# Editing a minibinder against an anti-sigma factor antagonist

The target was an anti-sigma factor antagonist from Bacillota. Its site was a mostly helical surface with adjoining loops, where hydrophobic side chains lay among polar and charged ones.

Target sequence: MSFQIEKFIEDKKVRIVPVGDLDIVNSKGFKDEVLKLMDENQEILIDGEKLDYMDSTGLGVLISLYKKAKSTNSKLRLTKLKPNIYKLLDITGLNNVFEII

Starting binder, 93 residues: SSEELEELEDLLLALILYIKYLLQEASSVEEELEELKKEIERAVEKFLEKQEKSNSEEEIEKSEKELYDELEEIDEKLAKIAKKIEKEEEEKQ

Here is the predicted structure of the unmutated complex.
């Protein structure tokens, strides 16, 4: 079992914990799940504590989610990113786009 | 559709940014990454040419699907390069 999504929902705030690798196999499923939660909630926190790896497909999903959150005035934040994920965002300049707390 | 085009744009941007990231992380794969950049450029050029010649929604949707398929193949190659780099870094440490 290489990828899972843990969800913790409280009062229109949701913390989503992707577990494992976010790649071409599971990125669409992850995107669809977060989009559904955005329709029902005002604040989305993606917690990267258990996110080990992300490829370009996963990065594309994050870009899509950011654009959707902006268009719907939903709050999207990232937290607890592992060093490799943080470095990816830093080198690509996306650390200036995403709200990382 | 406009949703499909947005997904193509997001994937395209992600691929370009990820190649930039890998180019900074490992010089050992520079040639492979430059080849993937050329594949992306050619795929986009072909897509734009077909879009200019399209006279129907079916032709537009076909060209979008073709681009999506090409970008997915490139993404799979890029993911393999990234995994190879990660493995090489672990072996050096």
């Amino acid at each position: 079992m290489s990828f899972q999504i843990e969800k913790f929902i409280e009062d229109k705030k949701v913390r989503i914990v992707p577990v494992g690798d976010l790649d071409i196999v599971n990125s669409k499923g992850f995107k669809d799940e977060v989009l559904k939660l955005m329709d029902e909630n005002q604040e989305i926190l993606i917690d990267g504590e258990k996110l080990d790896y992300m490829d370009s497909t996963g990065l594309g999903v994050l870009i899509s989610l950011y654009k959707k959150a902006k268009s719907t005035n939903s709050k999207l934040r990232l937290t607890k990113l592992k060093p490799n994920i943080y470095k990816l965002l830093d080198i690509t300049g996306l650390n200036n786009v995403f709200e990382i707390i | 559709s406009s949703e499909e085009l947005e997904e193509l744009e997001d994937l395209l941007l992600a691929l370009i940014l990820y190649i930039k990231y890998l180019l900074q992380e490992a010089s050992s794969v520079e040639e492979e990454l430059e080849e993937l950049k050329k594949e992306i450029e050619r795929a986009v050029e072909k897509f734009l040419e077909k879009q200019e010649k399209s006279n129907s929604e079916e032709e537009i949707e076909k060209s979008e699907k073709e681009l999506y398929d090409e970008l997915e193949e490139i993404d799979e190659k890029l993911a393999k390069i990234a995994k190879k780099i990660e493995k090489e870094e672990e072996e050096k440490q």

Binder helix 1 made most of the contacts. Its L13, A14, L17, Y18 and Y21 covered the target's hydrophobic L59, I63, L88, I91 and L94, while its E7, D10 and E25 paired with target K31, K67 and K87. From helix 3, D75 reached target S56 and T57.

Every structure and outcome here came from prediction, and nothing was measured.

## 1. Y18I+L78I

Y18I+L78I ranked far lower than the starting design. Binder Y18 had hydrogen-bonded to the backbone of target M54 and rested against D55, S56 and L88, whereas binder L78, on helix 3, only grazed target S56. The mutant could not be placed reliably. Losing the tyrosine seemed the likelier cause, but the pair did not isolate it.

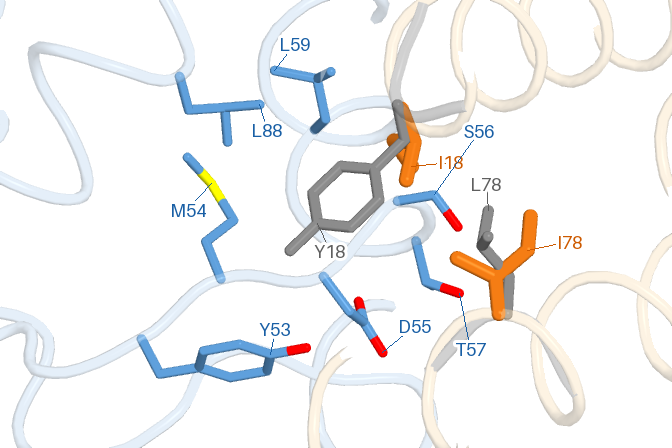
Y18I+L78I laid onto the earlier pose near target M54, D55, S56 and L88, with old side chains gray, new ones orange and target residues blue. These views use one predicted model apiece and draw its polar contacts as dashes; the text follows the consensus of the predictions, so the two can differ.

## 2. L17Y

With L17Y, the design fell far down the ranking. The helix 1 leucine had nestled against target T92 and L94, and no trustworthy pose emerged with tyrosine. A larger ring with a polar tip may not have fitted there.

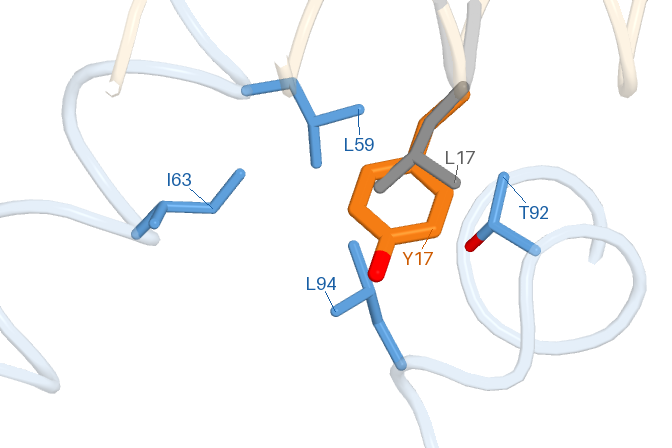
L17Y beside target L59, I63, T92 and L94.

## 3. A14S

A14S ranked lower. Serine kept alanine's contact with target L59 and added a hydrogen bond to the backbone of target S56. Stripping water from a hydroxyl beside a hydrophobic surface may have cost more than that bond returned.

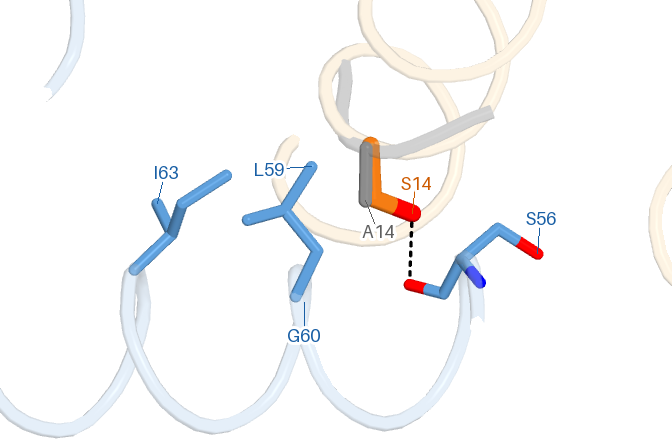
A14S among target S56, L59, G60 and I63.

## 4. Y18G+E86D

A much lower rank followed Y18G+E86D, and the pose became uncertain. Glycine removed the ring and hydroxyl that had engaged target M54, D55, S56 and L88, and it also tends to destabilize helices. Binder E86, on helix 3, had only skimmed target Y53, though its share of the loss was unknown.

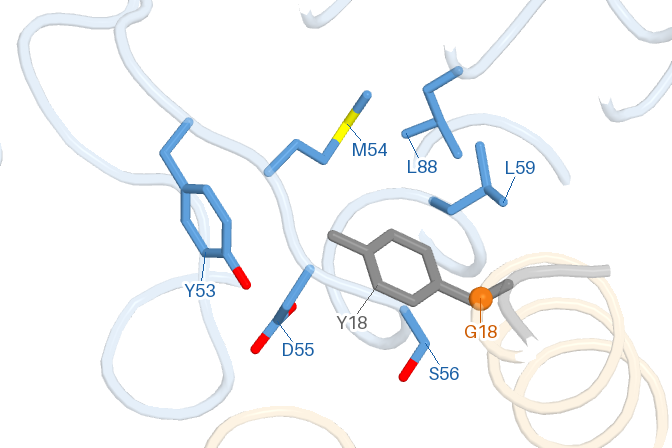
Y18G overlaid on the earlier pose, near target M54, D55, S56 and L88.

## 5. K20L

K20L ranked far lower and yielded no dependable pose. This helix 1 lysine had scarcely reached target I91, so its contacts did not explain the drop.

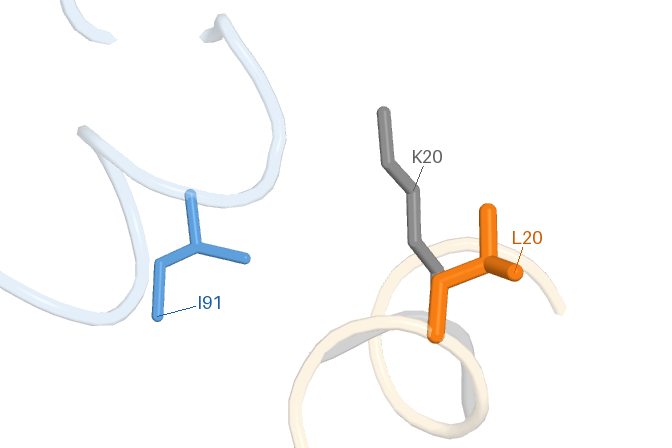
K20L next to target I91.

## 6. L78I

Alone, L78I ranked about level with the starting design. The faint contact with target S56 faded, while binder E6 and Y21 gained contacts with target K67 and K87, respectively. This tolerance pointed to Y18I as the damaging edit in the first mutant. The starting design remained the best so far.

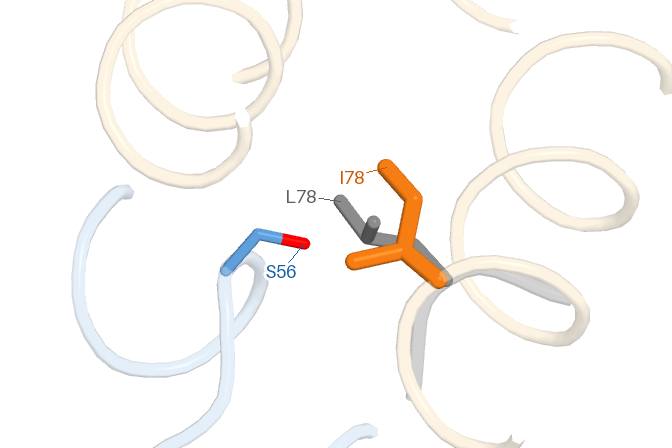
L78I near target S56.

## 7. D75N+A79V

D75N+A79V, both on helix 3, ranked higher. Binder D75 had hydrogen-bonded to target S56 and T57, but held its negative charge close to target D55. Neutral asparagine bonded to D55 and S56, and valine packed against D55 where alanine had hardly reached. Elsewhere, binder E6 formed a salt bridge with target K67, and binder L11 met target T57.

Relief of repulsion, fuller packing or both could have accounted for the gain. Both edits were carried forward.

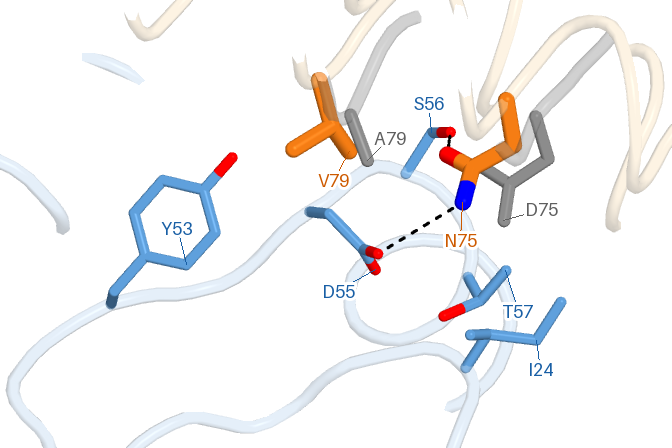
D75N+A79V facing target D55, S56 and T57.

## 8. N75R

N75R ranked far below the new best design so far. Arginine touched target I24 and hydrogen-bonded to T57, but gave up the bonds to D55 and S56. Binder E7, L11 and L15 also lost their contacts with target K31, T57 and S56. Although its charge complemented target D55, arginine was perhaps too long for this spot.

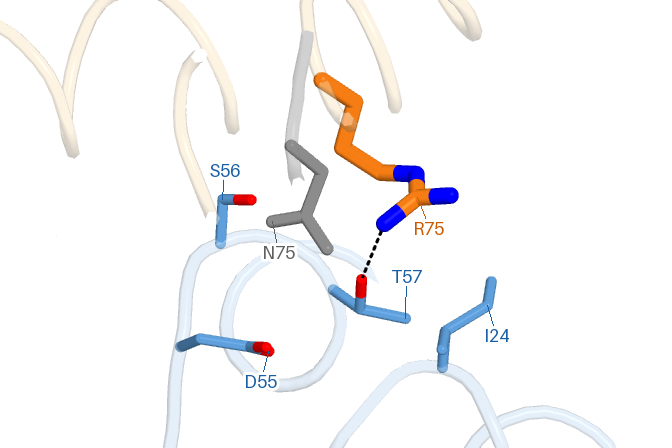
N75R with target I24, D55, S56 and T57.

## 9. Y18F+K20L

The Y18F+K20L mutant ranked far lower, with no reliable placement. Phenylalanine lacked the hydroxyl that had bonded to the backbone of target M54, and leucine replaced a lysine that only brushed target I91. K20L had already been very harmful alone, so the fall could not be pinned on the hydroxyl.

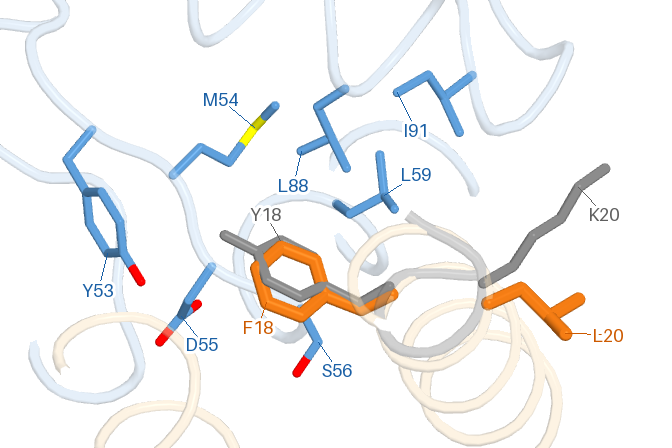
Y18F+K20L near target M54, D55, L88 and I91.

## 10. Y18R

Y18R also ranked much lower, and its pose was unresolved. Arginine can donate hydrogen bonds, but its flexible, charged chain probably could not replace a ring seated against target D55, S56 and L88.

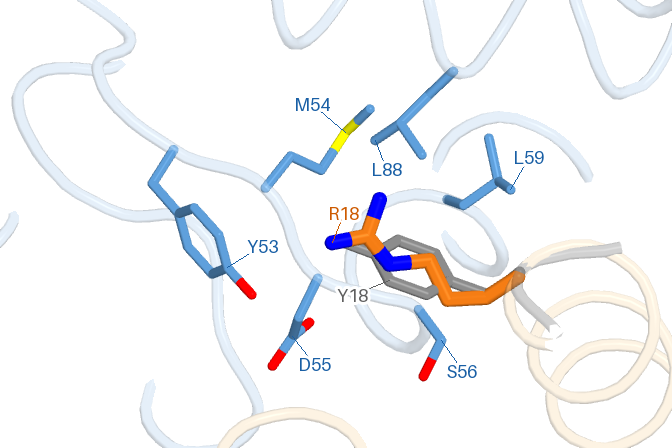
Y18R beside target M54, D55, S56 and L88.

## 11. Y18F

By itself, Y18F ranked lower, though less drastically than the other mutants at this position. The ring still lay against target D55 and L88, but the M54 backbone bond and the S56 contact were gone. This suggested that the ring helped hold the pose and the hydroxyl made a further contribution.

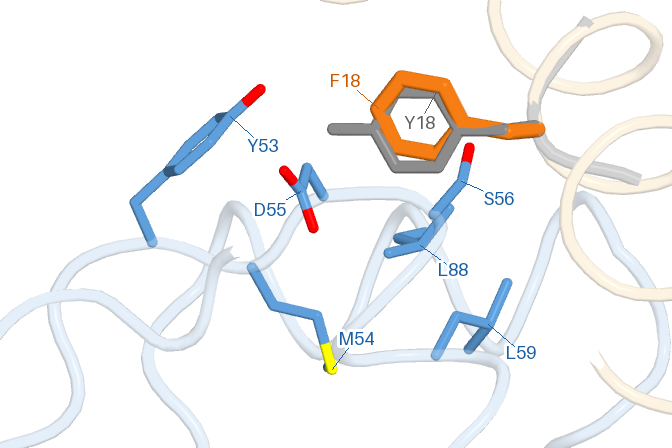
Y18F among target M54, D55, S56 and L88.

## 12. L15E+L78F

L15E+L78F sent the rank far lower. Binder L15, on helix 1, had packed against target S56, which glutamate hardly touched, and position 78 stayed marginal as phenylalanine. Binder E6 lost its salt bridge to target K67, although binder D10 gained contact with target I63 and binder K20 bonded to the backbone of target I91. A charge near the acidic target D55, or crowding by the new ring, might have been responsible.

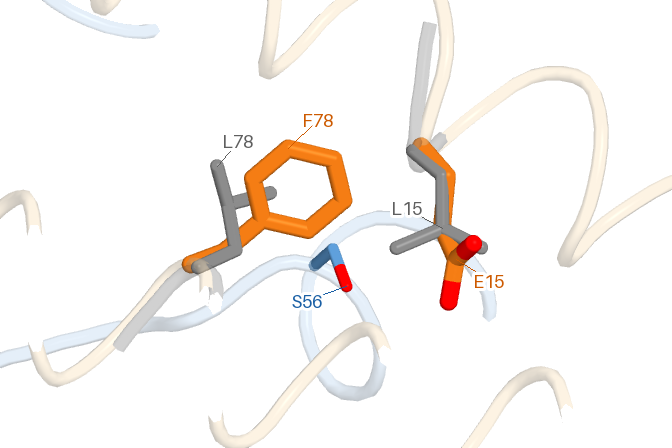
L15E+L78F around target S56.

## 13. A82E

A82E ranked far higher and was kept. The helix 3 alanine had barely reached target Y53, whereas glutamate both lay against that loop tyrosine and hydrogen-bonded to it. Binder D10 also gained contact with target I63. The longer side chain, with an acceptor at its tip, apparently gave helix 3 another anchor.

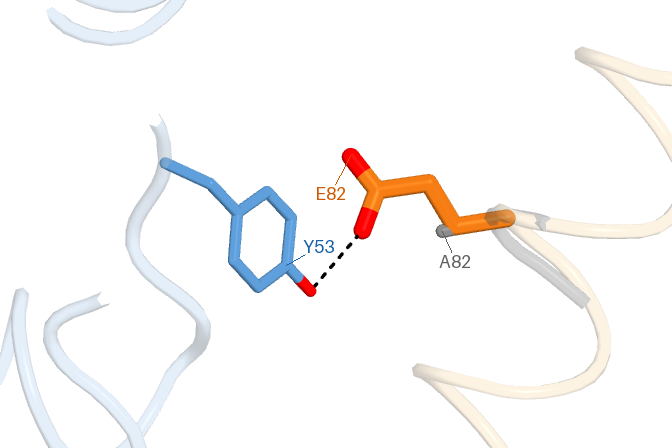
A82E next to target Y53.

## 14. E72I

Adding E72I moved the design higher again, making it the best so far. Both glutamate and isoleucine at this helix 3 position packed against target I24. The partner was unchanged, but a hydrocarbon side chain probably suited it better than a charged one.

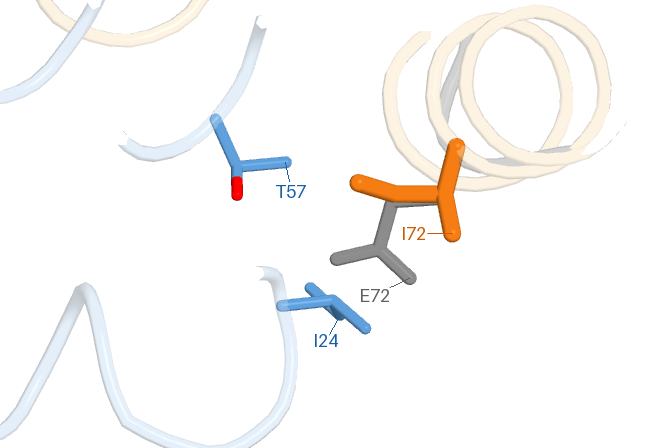
E72I near target I24 and T57.

## 15. Q24K

Q24K left the rank essentially unchanged and was not kept. On helix 1, lysine leaned on target I91 as glutamine had, suggesting that the carbon stem mattered more than the end group.

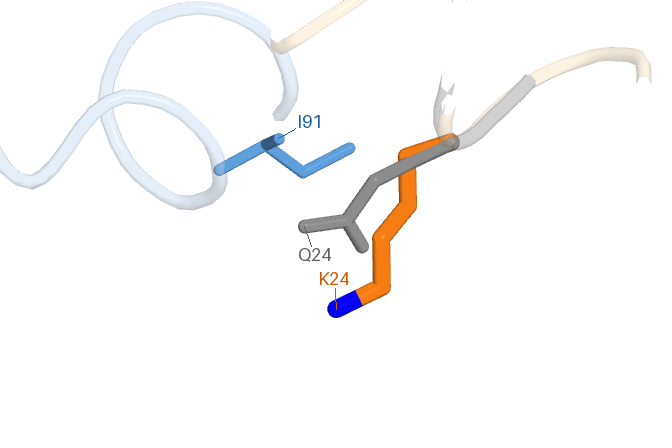
Q24K beside target I91.

## 16. E7Q+L15Q

E7Q+L15Q roughly tied with the best design so far and was not carried forward. Binder position 7 lost its salt bridge to target K31, while position 15 exchanged packing against target S56 for a hydrogen bond. Binder N75 gained contacts with target S56 and T57, but binder A14 and V79 lost theirs with S56 and D55, respectively. Gains and losses may have cancelled.

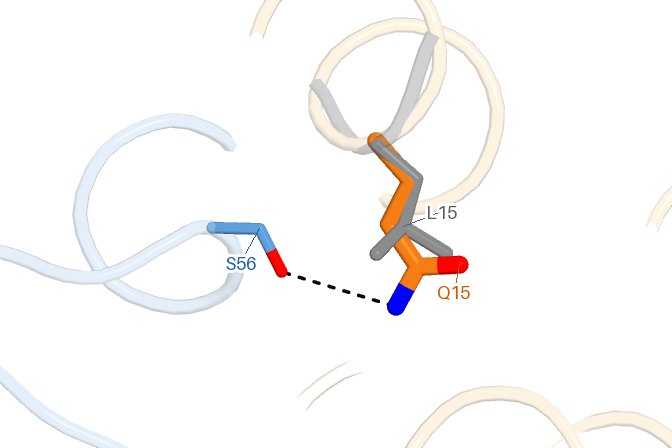
L15Q facing target S56.

## 17. S63I

S63I ranked about the same and was not retained. Neither side chain at this helix 3 position made a lasting contact with the target, which probably explained the indifference.

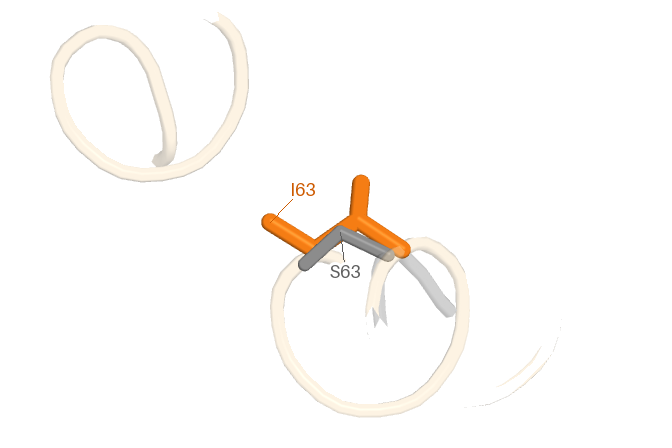
S63I, with no target residue near enough to draw.

## The resulting design and what the target favored

The best design overall came from mutant 14 and carried E72I+D75N+A79V+A82E, all on helix 3. It ranked far higher than the start, with a confidently predicted interface.

Final sequence: SSEELEELEDLLLALILYIKYLLQEASSVEEELEELKKEIERAVEKFLEKQEKSNSEEEIEKSEKELYDELIEINEKLVKIEKKIEKEEEEKQ

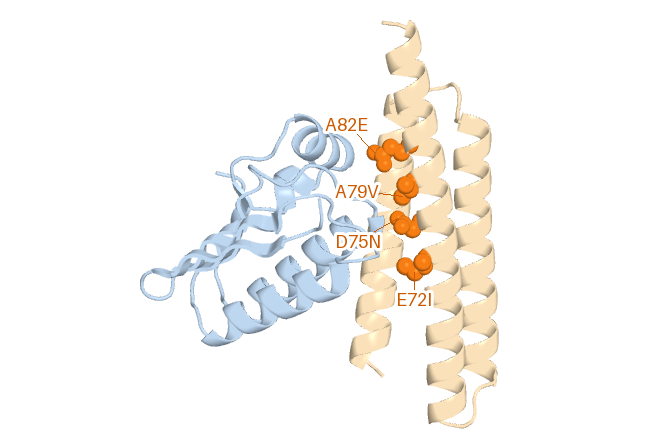
The whole final complex, with the target pale blue, the binder pale orange and the side chains of E72I+D75N+A79V+A82E as orange spheres.

On binder helix 1, the predictions favored keeping the original core: a small nonpolar A14 against target L59, an aliphatic L17 against target T92 and L94, and Y18, with its ring on target L88 and its hydroxyl at the M54 backbone. Acidic side chains paired with the surrounding target lysines, though their individual worth was not isolated.

On helix 3, they favored matching each neighbor: a hydrophobic I72 for target I24, a neutral hydrogen-bonding N75 together with V79 around target D55, and, for the largest gain, E82 reaching target Y53. Binder positions 24, 63 and 78 tolerated the single edits tried.

The predictions argued against serine at binder position 14, tyrosine at 17, every tested replacement of Y18, leucine at 20, arginine at 75 and the L15E+L78F pair.